# Editing a minibinder against 7,8-dihydroneopterin aldolase

The target was 7,8-dihydroneopterin aldolase from Alicyclobacillaceae, an enzyme of folate biosynthesis.

Target sequence: MDCIIMEELAFFGRHGVYEEETKLGQRFVVTLHLYGDFQKAAAFDDVALTVDYGKVYEVVKQIVEGPPVKLVETVAQRIAQAILESFSRILTVTVRLEKPGAPIQGVFGTVGVEMTRSQIES

Starting 75-residue minibinder: GPPPPPPNLEGASRRPYTEREVRAHARERGVIEPGVPLDARERFLAYQAPDAASYGSEELVRLYLETLRERLAAR

Predicted starting complex, target first:
Amino acid sequence: MDCIIMEELAFFGRHGVYEEETKLGQRFVVTLHLYGDFQKAAAFDDVALTVDYGKVYEVVKQIVEGPPVKLVETVAQRIAQAILESFSRILTVTVRLEKPGAPIQGVFGTVGVEMTRSQIES
Amino acid sequence: GPPPPPPNLEGASRRPYTEREVRAHARERGVIEPGVPLDARERFLAYQAPDAASYGSEELVRLYLETLRERLAAR
């Protein structure tokens, strides 16, 4: 199965549980792995047979910059679901969502979630 | 009312900031002294300021640091 990679997409969002997060906001970082069969697109050099990752970017942007929720799990789940609903050629998506400036007492590079979702089988 | 539009992140830093960098920024802005302990919410505010500076939003820099200053003054 082939994979389209979109690494470290940055968006400003207000998701979180602390008032400082929801009122002031922070940067979120999204990495996507978009799995599908792109053999025909490659064989025929045909843009209509693949996934327009510019459109995937806009779907993610609308969610991360949209109405706030409490959990990064909720945001990542909504991203995965919206991608699967909007792009039938994507069979499986892995979403990594990070808060580099998360409100944690400690030393770390980033924290976040990573989840994998697939198209519903009939 | 509707939420404020998100800032333009063009030019934003491509790497996380270290604690040293975060504290240096807050100190240079006159908000903290060296070695002052910061709780989770205070660290969040301190981190966001140099990040906002990296994408050119002095408005957000001031908001994060003013909020940090108010919180520190209240403890």
């Amino acid at each position: 199965m082939d994979c389209i990679i979109m690494e470290e997409l940055a968006f400003f969002g207000r998701h979180g549980v602390y008032e400082e997060e929801t009122k002031l906001g922070q940067r979120f970082v999204v990495t996507l792995h978009l799995y599908g069969d792109f053999q025909k697109a490659a064989a025929f050099d045909d843009v209509a047979l693949t996934v327009d990752y510019g459109k995937v970017y806009e779907v993610v942007k609308q969610i991360v910059e949209g109405p706030p929720v409490k959990l990064v799990e909720t945001v990542a789940q909504r991203i995965a679901q919206a991608i699967l609903e909007s792009f039938s050629r994507i069979l499986t998506v892995t979403v990594r969502l990070e808060k580099p400036g998360a409100p944690i007492q400690g030393v770390f590079g980033t924290v976040g979630v990573e989840m994998t979702r697939s198209q519903i089988e009939s | 009312g509707p939420p404020p539009p998100p800032p333009n992140l063009e030019g934003a830093s491509r790497r996380p900031y270290t604690e040293r960098e975060v504290r240096a920024h807050a100190r240079e802005r006159g908000v903290i002294e060296p070695g002052v302990p910061l709780d989770a919410r205070e660290r969040f505010l301190a981190y966001q300021a140099p990040d906002a500076a990296s994408y050119g939003s002095e408005e957000l820099v001031r908001l994060y640091l003013e909020t940090l200053r108010e919180r520190l003054a209240a403890r």

The site on the target combined strand residues, including Phe12, Gln26 and Arg27, with a partly helical stretch from Tyr18 to Gly25 and a loop from Pro100 to Gly109. The binder covered it mainly with a proline-rich N-terminal loop and helices 2 and 3.

All structures and binding effects described here were computed, not measured. Each trial was compared with the template, the best design up to that point, and its edits were carried forward only if it ranked better.

## Trial 1: P5E/P6I/P50A

P5E/P6I/P50A outperformed the start in silico and became the template. In the N-terminal loop, Ile6 lay against target Phe12 and Glu65, as proline had. Neither position 5 nor position 50, in helix 2, engaged the target consistently before or after, so the contacts did not explain the gain.

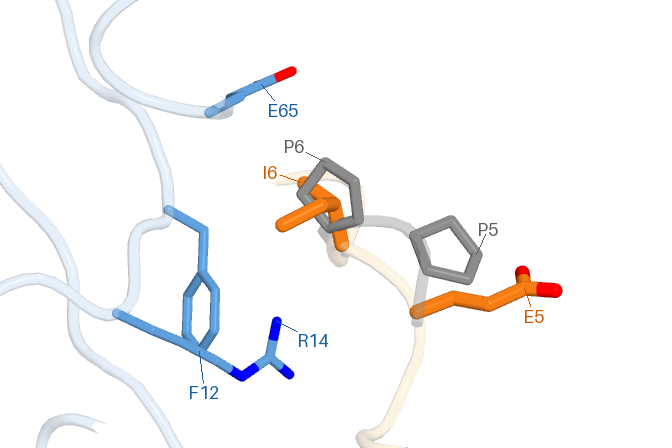
P6I and P5E with target Phe12, Arg14 and Glu65; old side chains are gray, new ones orange and target residues blue. Dashes in these pictures mark polar contacts in a single prediction; some don't hold up in repeat predictions, and the text doesn't count them.

## Trial 2: R14L/E58P

R14L/E58P ranked worse. Binder loop residue 14 only grazed target Glu8, and as leucine also grazed Arg27. Position 58 stayed outside the interface, though proline, lacking a backbone NH, may have disturbed helix 3.

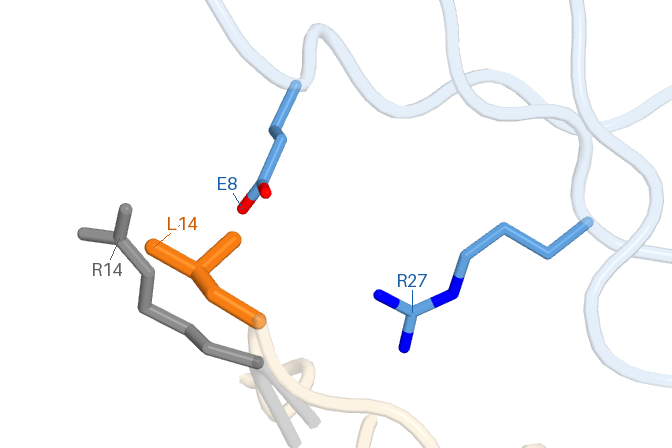
R14L with target Glu8 and Arg27.

## Trial 3: P7A/A12P/A40P

P7A/A12P/A40P was predicted to be severely damaging. Loop position 7 lost its packing against target Phe12, position 12 lost a faint contact with target Arg27, and neighboring loop contacts fell away. In helix 2, Pro40 kept alanine's contacts with target Pro103 and Ile104 and added Gln105. Relocating prolines may have reshaped the loop or strained the helix.

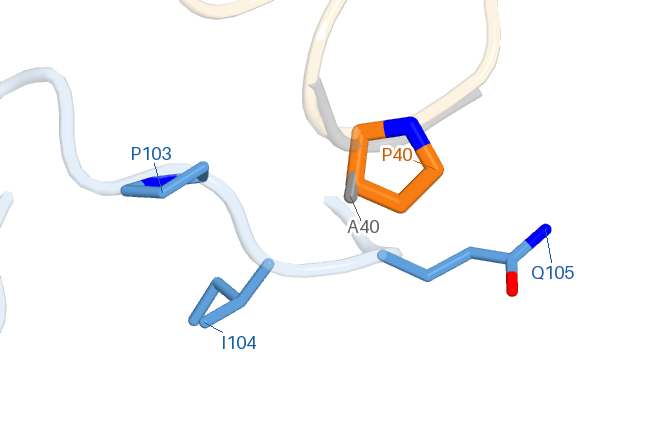
A40P with target Pro103, Ile104 and Gln105.

## Trial 4: V36L/Q48N

V36L/Q48N was predicted to be tolerated, ranking level with the template. Loop position 36 had no lasting target contact either way. In helix 2, the shorter Asn48 still rested against target Gln26 and added a hydrogen bond to the Gly101 backbone, without net benefit.

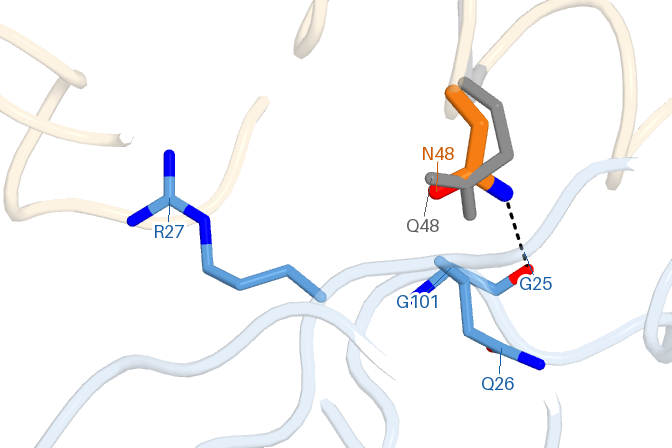
Q48N with target Gln26 and Gly101.

## Trial 5: F44Y/Y47N/S54D

F44Y/Y47N/S54D, all in helix 2, underperformed in silico. Tyr44 preserved the ring's packing against target Glu20, Glu21, Gln26 and Pro103, adding hydrogen bonds to the Glu20 and Gly25 backbones. However, Asn47 only brushed target Gly101, whereas tyrosine had covered Pro100 and Gly101, and Asp54 lost serine's marginal contact with target Arg27. Losing the ring at 47 plausibly outweighed the new bonds.

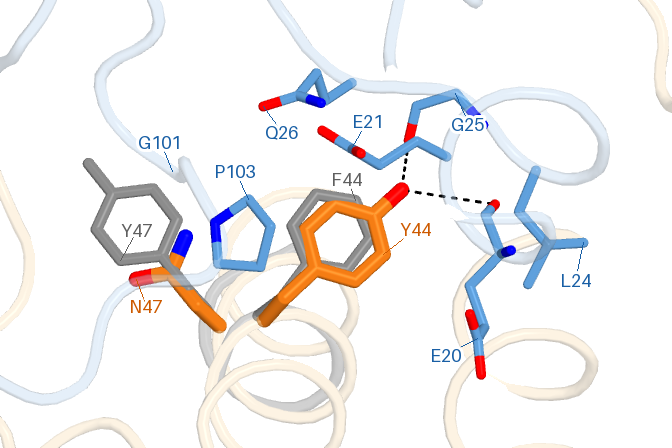
F44Y and Y47N with target Glu20, Gly25, Gln26, Gly101 and Pro103.

## Trial 6: P3D/D51E/Y64F

With P3D/D51E/Y64F, the design ranked worse. Loop position 3 remained peripheral. In helix 2, Glu51 kept the salt bridge to target Arg27, but binder Ser13 lost its backbone hydrogen bond to that residue. In helix 3, Phe64 still leaned on target Leu24 but had no hydroxyl to bond with the Leu24 and Gly25 backbones. Either loss could have mattered.

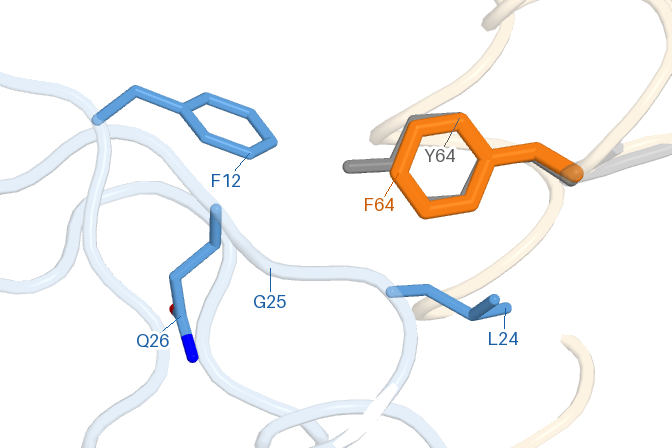
Y64F with target Leu24 and Gly25.

## Trial 7: R14L/Q48N

R14L/Q48N ranked about the same as the template. Binder Leu14 again skimmed target Glu8 and Arg27, while binder Asn48 and Arg43 gained hydrogen bonds to the target backbone at Gly101 and Pro100, respectively. Tolerance of Leu14 here made E58P the likelier liability in trial 2.

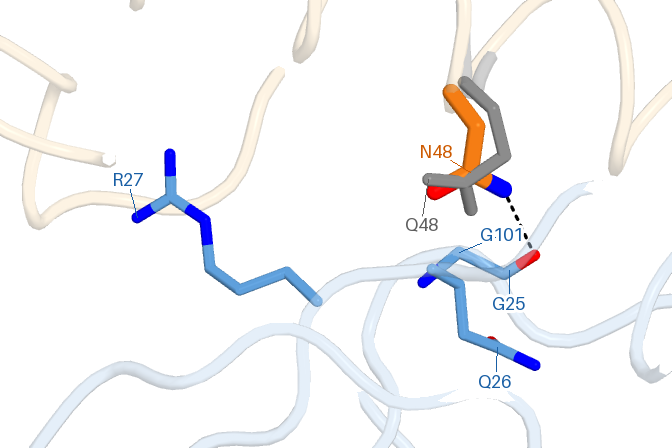
Q48N with target Gly25, Gln26, Arg27 and Gly101.

## Trial 8: S13Y/A40Y/Y55I

S13Y/A40Y/Y55I ranked far worse. Loop residue 13 lost its backbone hydrogen bond to target Arg27, and position 55 in helix 2 traded a slight contact with target Phe12 for one with Arg27. Tyr40 reached further than alanine, hydrogen bonding to target Tyr18 and meeting Gln105, yet binder Pro4, Ile6 and Leu9 each lost a contact. The bulkier side chains may have shifted how the binder sat.

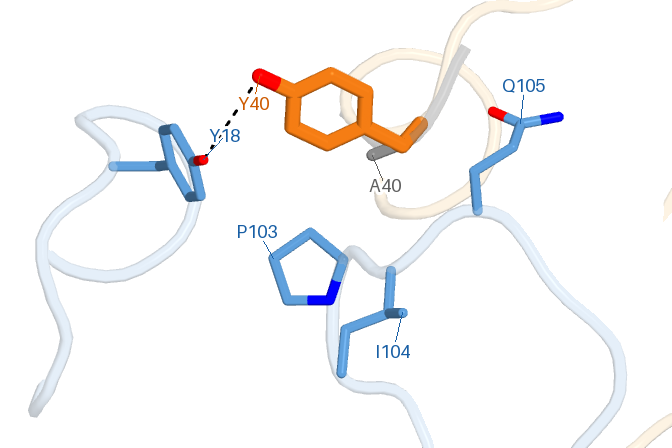
A40Y with target Tyr18, Pro103, Ile104 and Gln105.

## Trial 9: R14M/R41E

R14M/R41E was predicted to be damaging. Binder Met14, like arginine, scarcely met target Glu8. In helix 2, Glu41 still lay against target Tyr18 and Glu20, but the salt bridge to Glu20 gave way to neighboring negative charges, which probably repelled each other.

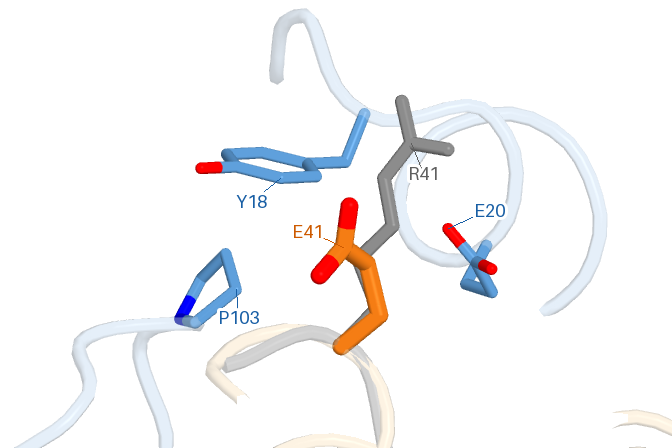
R41E with target Tyr18 and Glu20.

## Trial 10: P3Q/D39N/R41I

P3Q/D39N/R41I was tolerated in silico, with no gain. Loop positions 3 and 39 made only glancing contacts before and after. Ile41 gave up the salt bridge but stayed against target Tyr18 and Glu20, suggesting that hydrophobic packing could stand in for the charge pair.

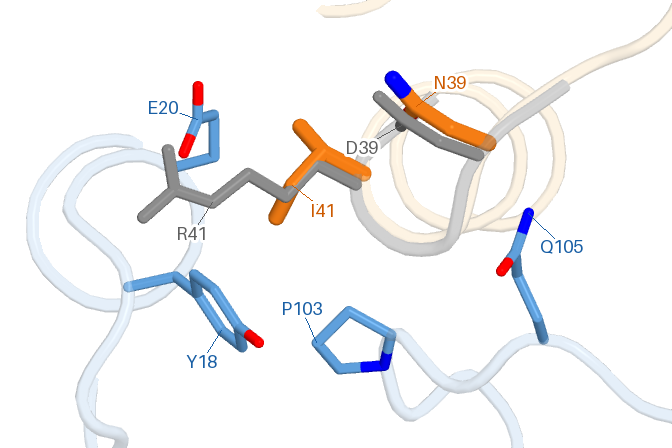
R41I and D39N with target Tyr18, Glu20 and Gln105.

## Trial 11: D39P/L60Q

The D39P/L60Q variant underperformed in silico. Pro39, like aspartate, hardly touched target Gln105, but neighboring binder Leu38 lost its backbone hydrogen bond to that residue. In helix 3, Leu60 had packed against target Phe12, which Gln60 merely brushed. A polar amide was probably a poorer partner for that ring, although the altered loop could also have contributed.

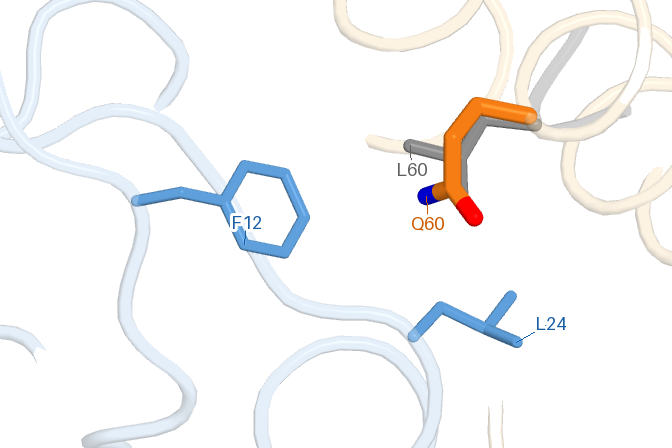
L60Q with target Phe12 and Leu24.

## Trial 12: R43M/Y47R/L63K

R43M/Y47R/L63K ranked worse. In helix 2, Met43 lost arginine's contact with target Phe108. Arg47 picked up that ring and bonded to the target's Ala102 backbone, but abandoned Pro100. Position 63 in helix 3 stayed marginal. Binder Ala40 also slipped off target Pro103, suggesting a poorer fit along that target loop.

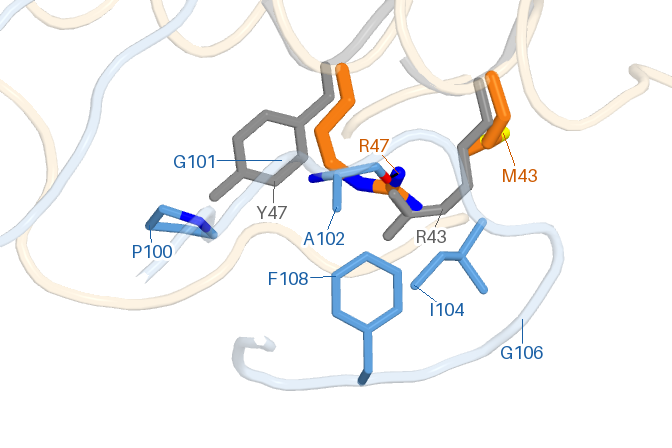
Y47R and R43M with target Pro100, Gly101, Ala102 and Phe108.

## Trial 13: R41Q/T67S

The prediction for R41Q/T67S was damaging. Gln41 kept the packing against target Tyr18 and Glu20 without the salt bridge, while Ser67 in helix 3 lost only a faint touch on target Glu20. Glutamine offered neither arginine's charge nor isoleucine's hydrophobicity, which may explain the result.

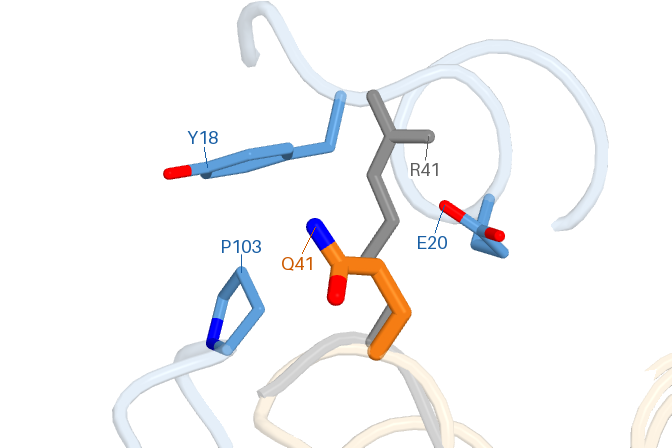
R41Q with target Tyr18 and Glu20.

## Trial 14: L9F/D39A/Y64F

L9F/D39A/Y64F underperformed the template in silico. In the N-terminal loop, Phe9 added target Phe12 to leucine's contacts with Ala10, Phe11 and Arg27, and position 39 remained peripheral. Binder Phe64 again forfeited the hydrogen bonds to target Leu24 and Gly25. This repeat implicated the tyrosine hydroxyl, though neither trial isolated it.

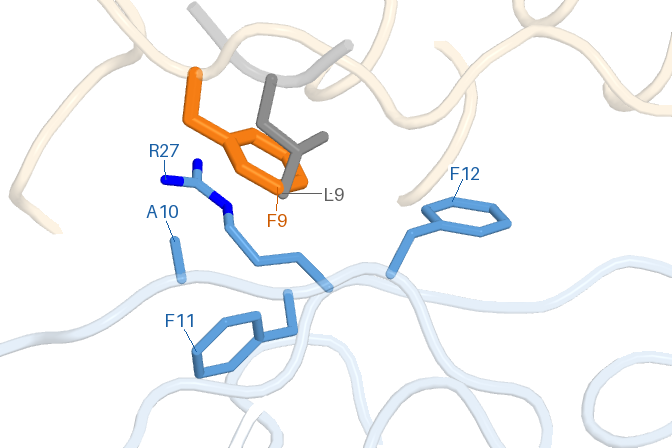
L9F with target Ala10, Phe11, Phe12 and Arg27.

## Trial 15: D39T/R71K

D39T/R71K left the ranking essentially unchanged. Thr39 stayed at the fringe of target Gln105. In helix 3, Lys71 preserved arginine's salt bridge with target Glu20 and also packed against it, so either positive side chain appeared to serve.

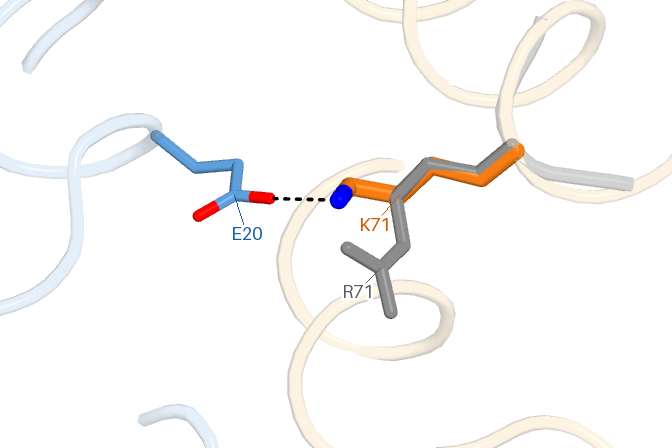
R71K with target Glu20.

## Trial 16: Y17L/Q48N

Y17L/Q48N was predicted to be advantageous and became the template. Loop residue 17 lost its slight contact with target Arg27, and Asn48 again added the bond to the target's Gly101 backbone. Q48N had been neutral with other partners, so the gain may have come from Leu17 or the combination; the contacts did not settle it.

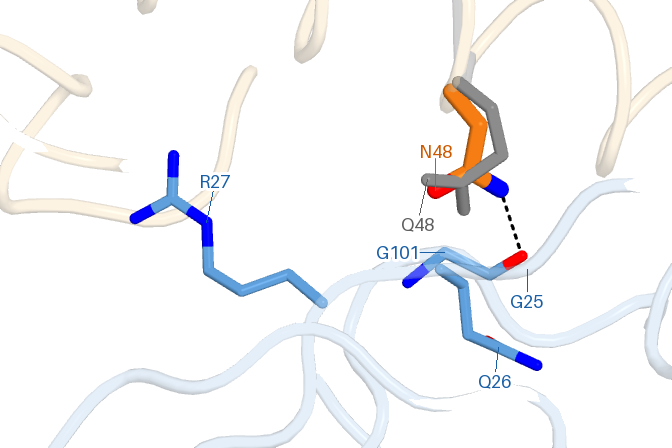
Q48N with target Gln26, Arg27 and Gly101.

## Trial 17: I6N/A40W/R71H

I6N/A40W/R71H underperformed the new template by a wide margin in silico. Asn6 exchanged packing against target Glu65 for contact with Phe12 and a hydrogen bond to the target's Arg14. Trp40 spread onto target Tyr18 and Gln105, while binder Arg41 lost Tyr18. His71, shorter than arginine and mostly uncharged, no longer paired with target Glu20. Crowding at 40 and the missing salt bridge were both plausible causes.

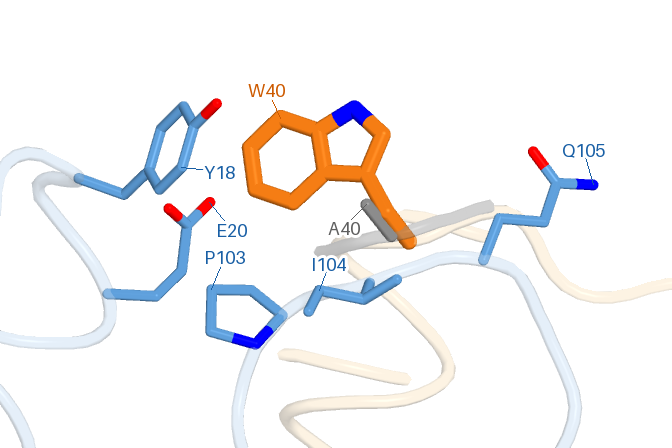
A40W with target Tyr18, Pro103, Ile104 and Gln105.

## Trial 18: Y47F/Y55A

Y47F/Y55A ranked worse. Phe47 covered target Pro100 and Gly101 as tyrosine had, although binder Pro16 lost its contacts with target Pro100 and Gly109. Ala55 no longer reached target Phe12. Lost aromatic packing there was a likely cost, but a role for the Tyr47 hydroxyl could not be excluded.

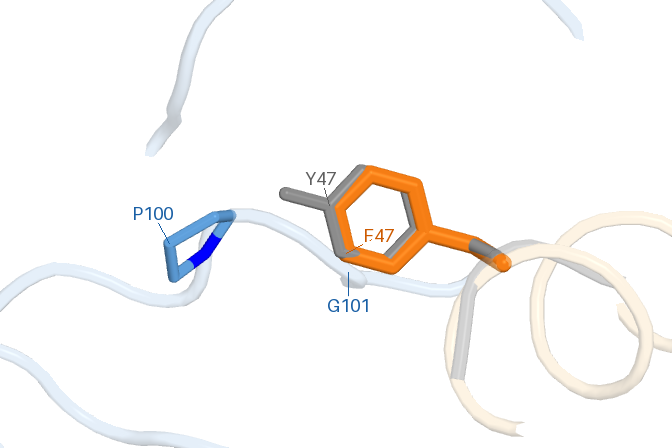
Y47F with target Pro100 and Gly101.

## Trial 19: D51N/L63Y

D51N/L63Y was predicted to be strongly damaging. Asn51 reduced the salt bridge with target Arg27 to a hydrogen bond, while Tyr63, like leucine, only grazed target Leu24. The lost charge seemed the likelier cause, though added bulk in helix 3 may have contributed.

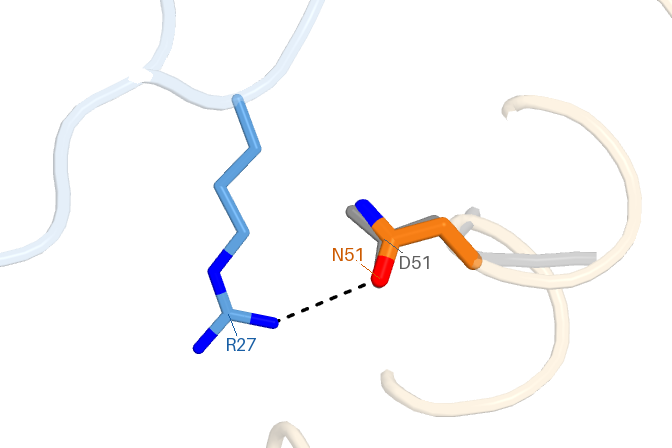
D51N with target Arg27.

## The resulting design: P5E/P6I/Y17L/Q48N/P50A

The best design was the trial 16 template, which also carried the trial 1 edits. It ranked far better than the start, and its interface was predicted with confidence.

Final sequence: GPPPEIPNLEGASRRPLTEREVRAHARERGVIEPGVPLDARERFLAYNAADAASYGSEELVRLYLETLRERLAAR

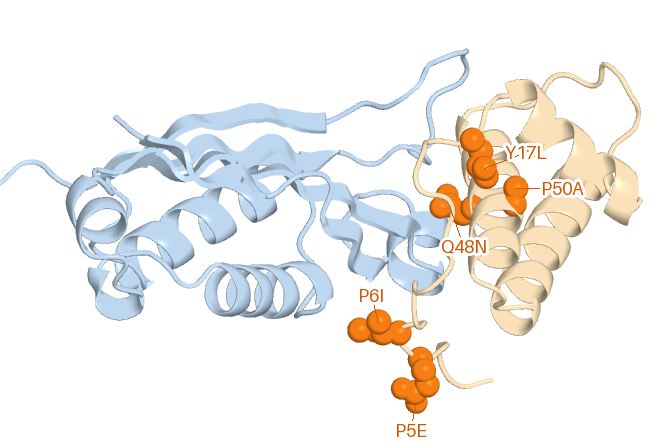
The final complex, with the target pale blue, the binder pale orange and side chains that differ from the start as orange spheres.

## What this target wants from a binder

Because edits always came in groups, the preferences of single positions remain inferences. The predictions favored complementary charges: aspartate at binder position 51 for target Arg27, and arginine or lysine at 71 for target Glu20. Position 41 accepted arginine or isoleucine, whereas designs with glutamate or glutamine there ranked worse.

They also favored hydrophobic cover for target Phe12 from binder Pro7, Tyr55 and Leu60, and aromatic rings at 44 and 47 against target Pro103 and Pro100, respectively. Binder Tyr64 and Asn48 supplied hydrogen bonds to the target backbone, although glutamine also served at 48.

The changes to avoid were replacing the binder's small Ala40 with proline or a large aromatic, removing the Tyr64 hydroxyl, neutralizing Asp51 and loosening the N-terminal loop. Extra contacts often accompanied a worse ranking when established ones were lost.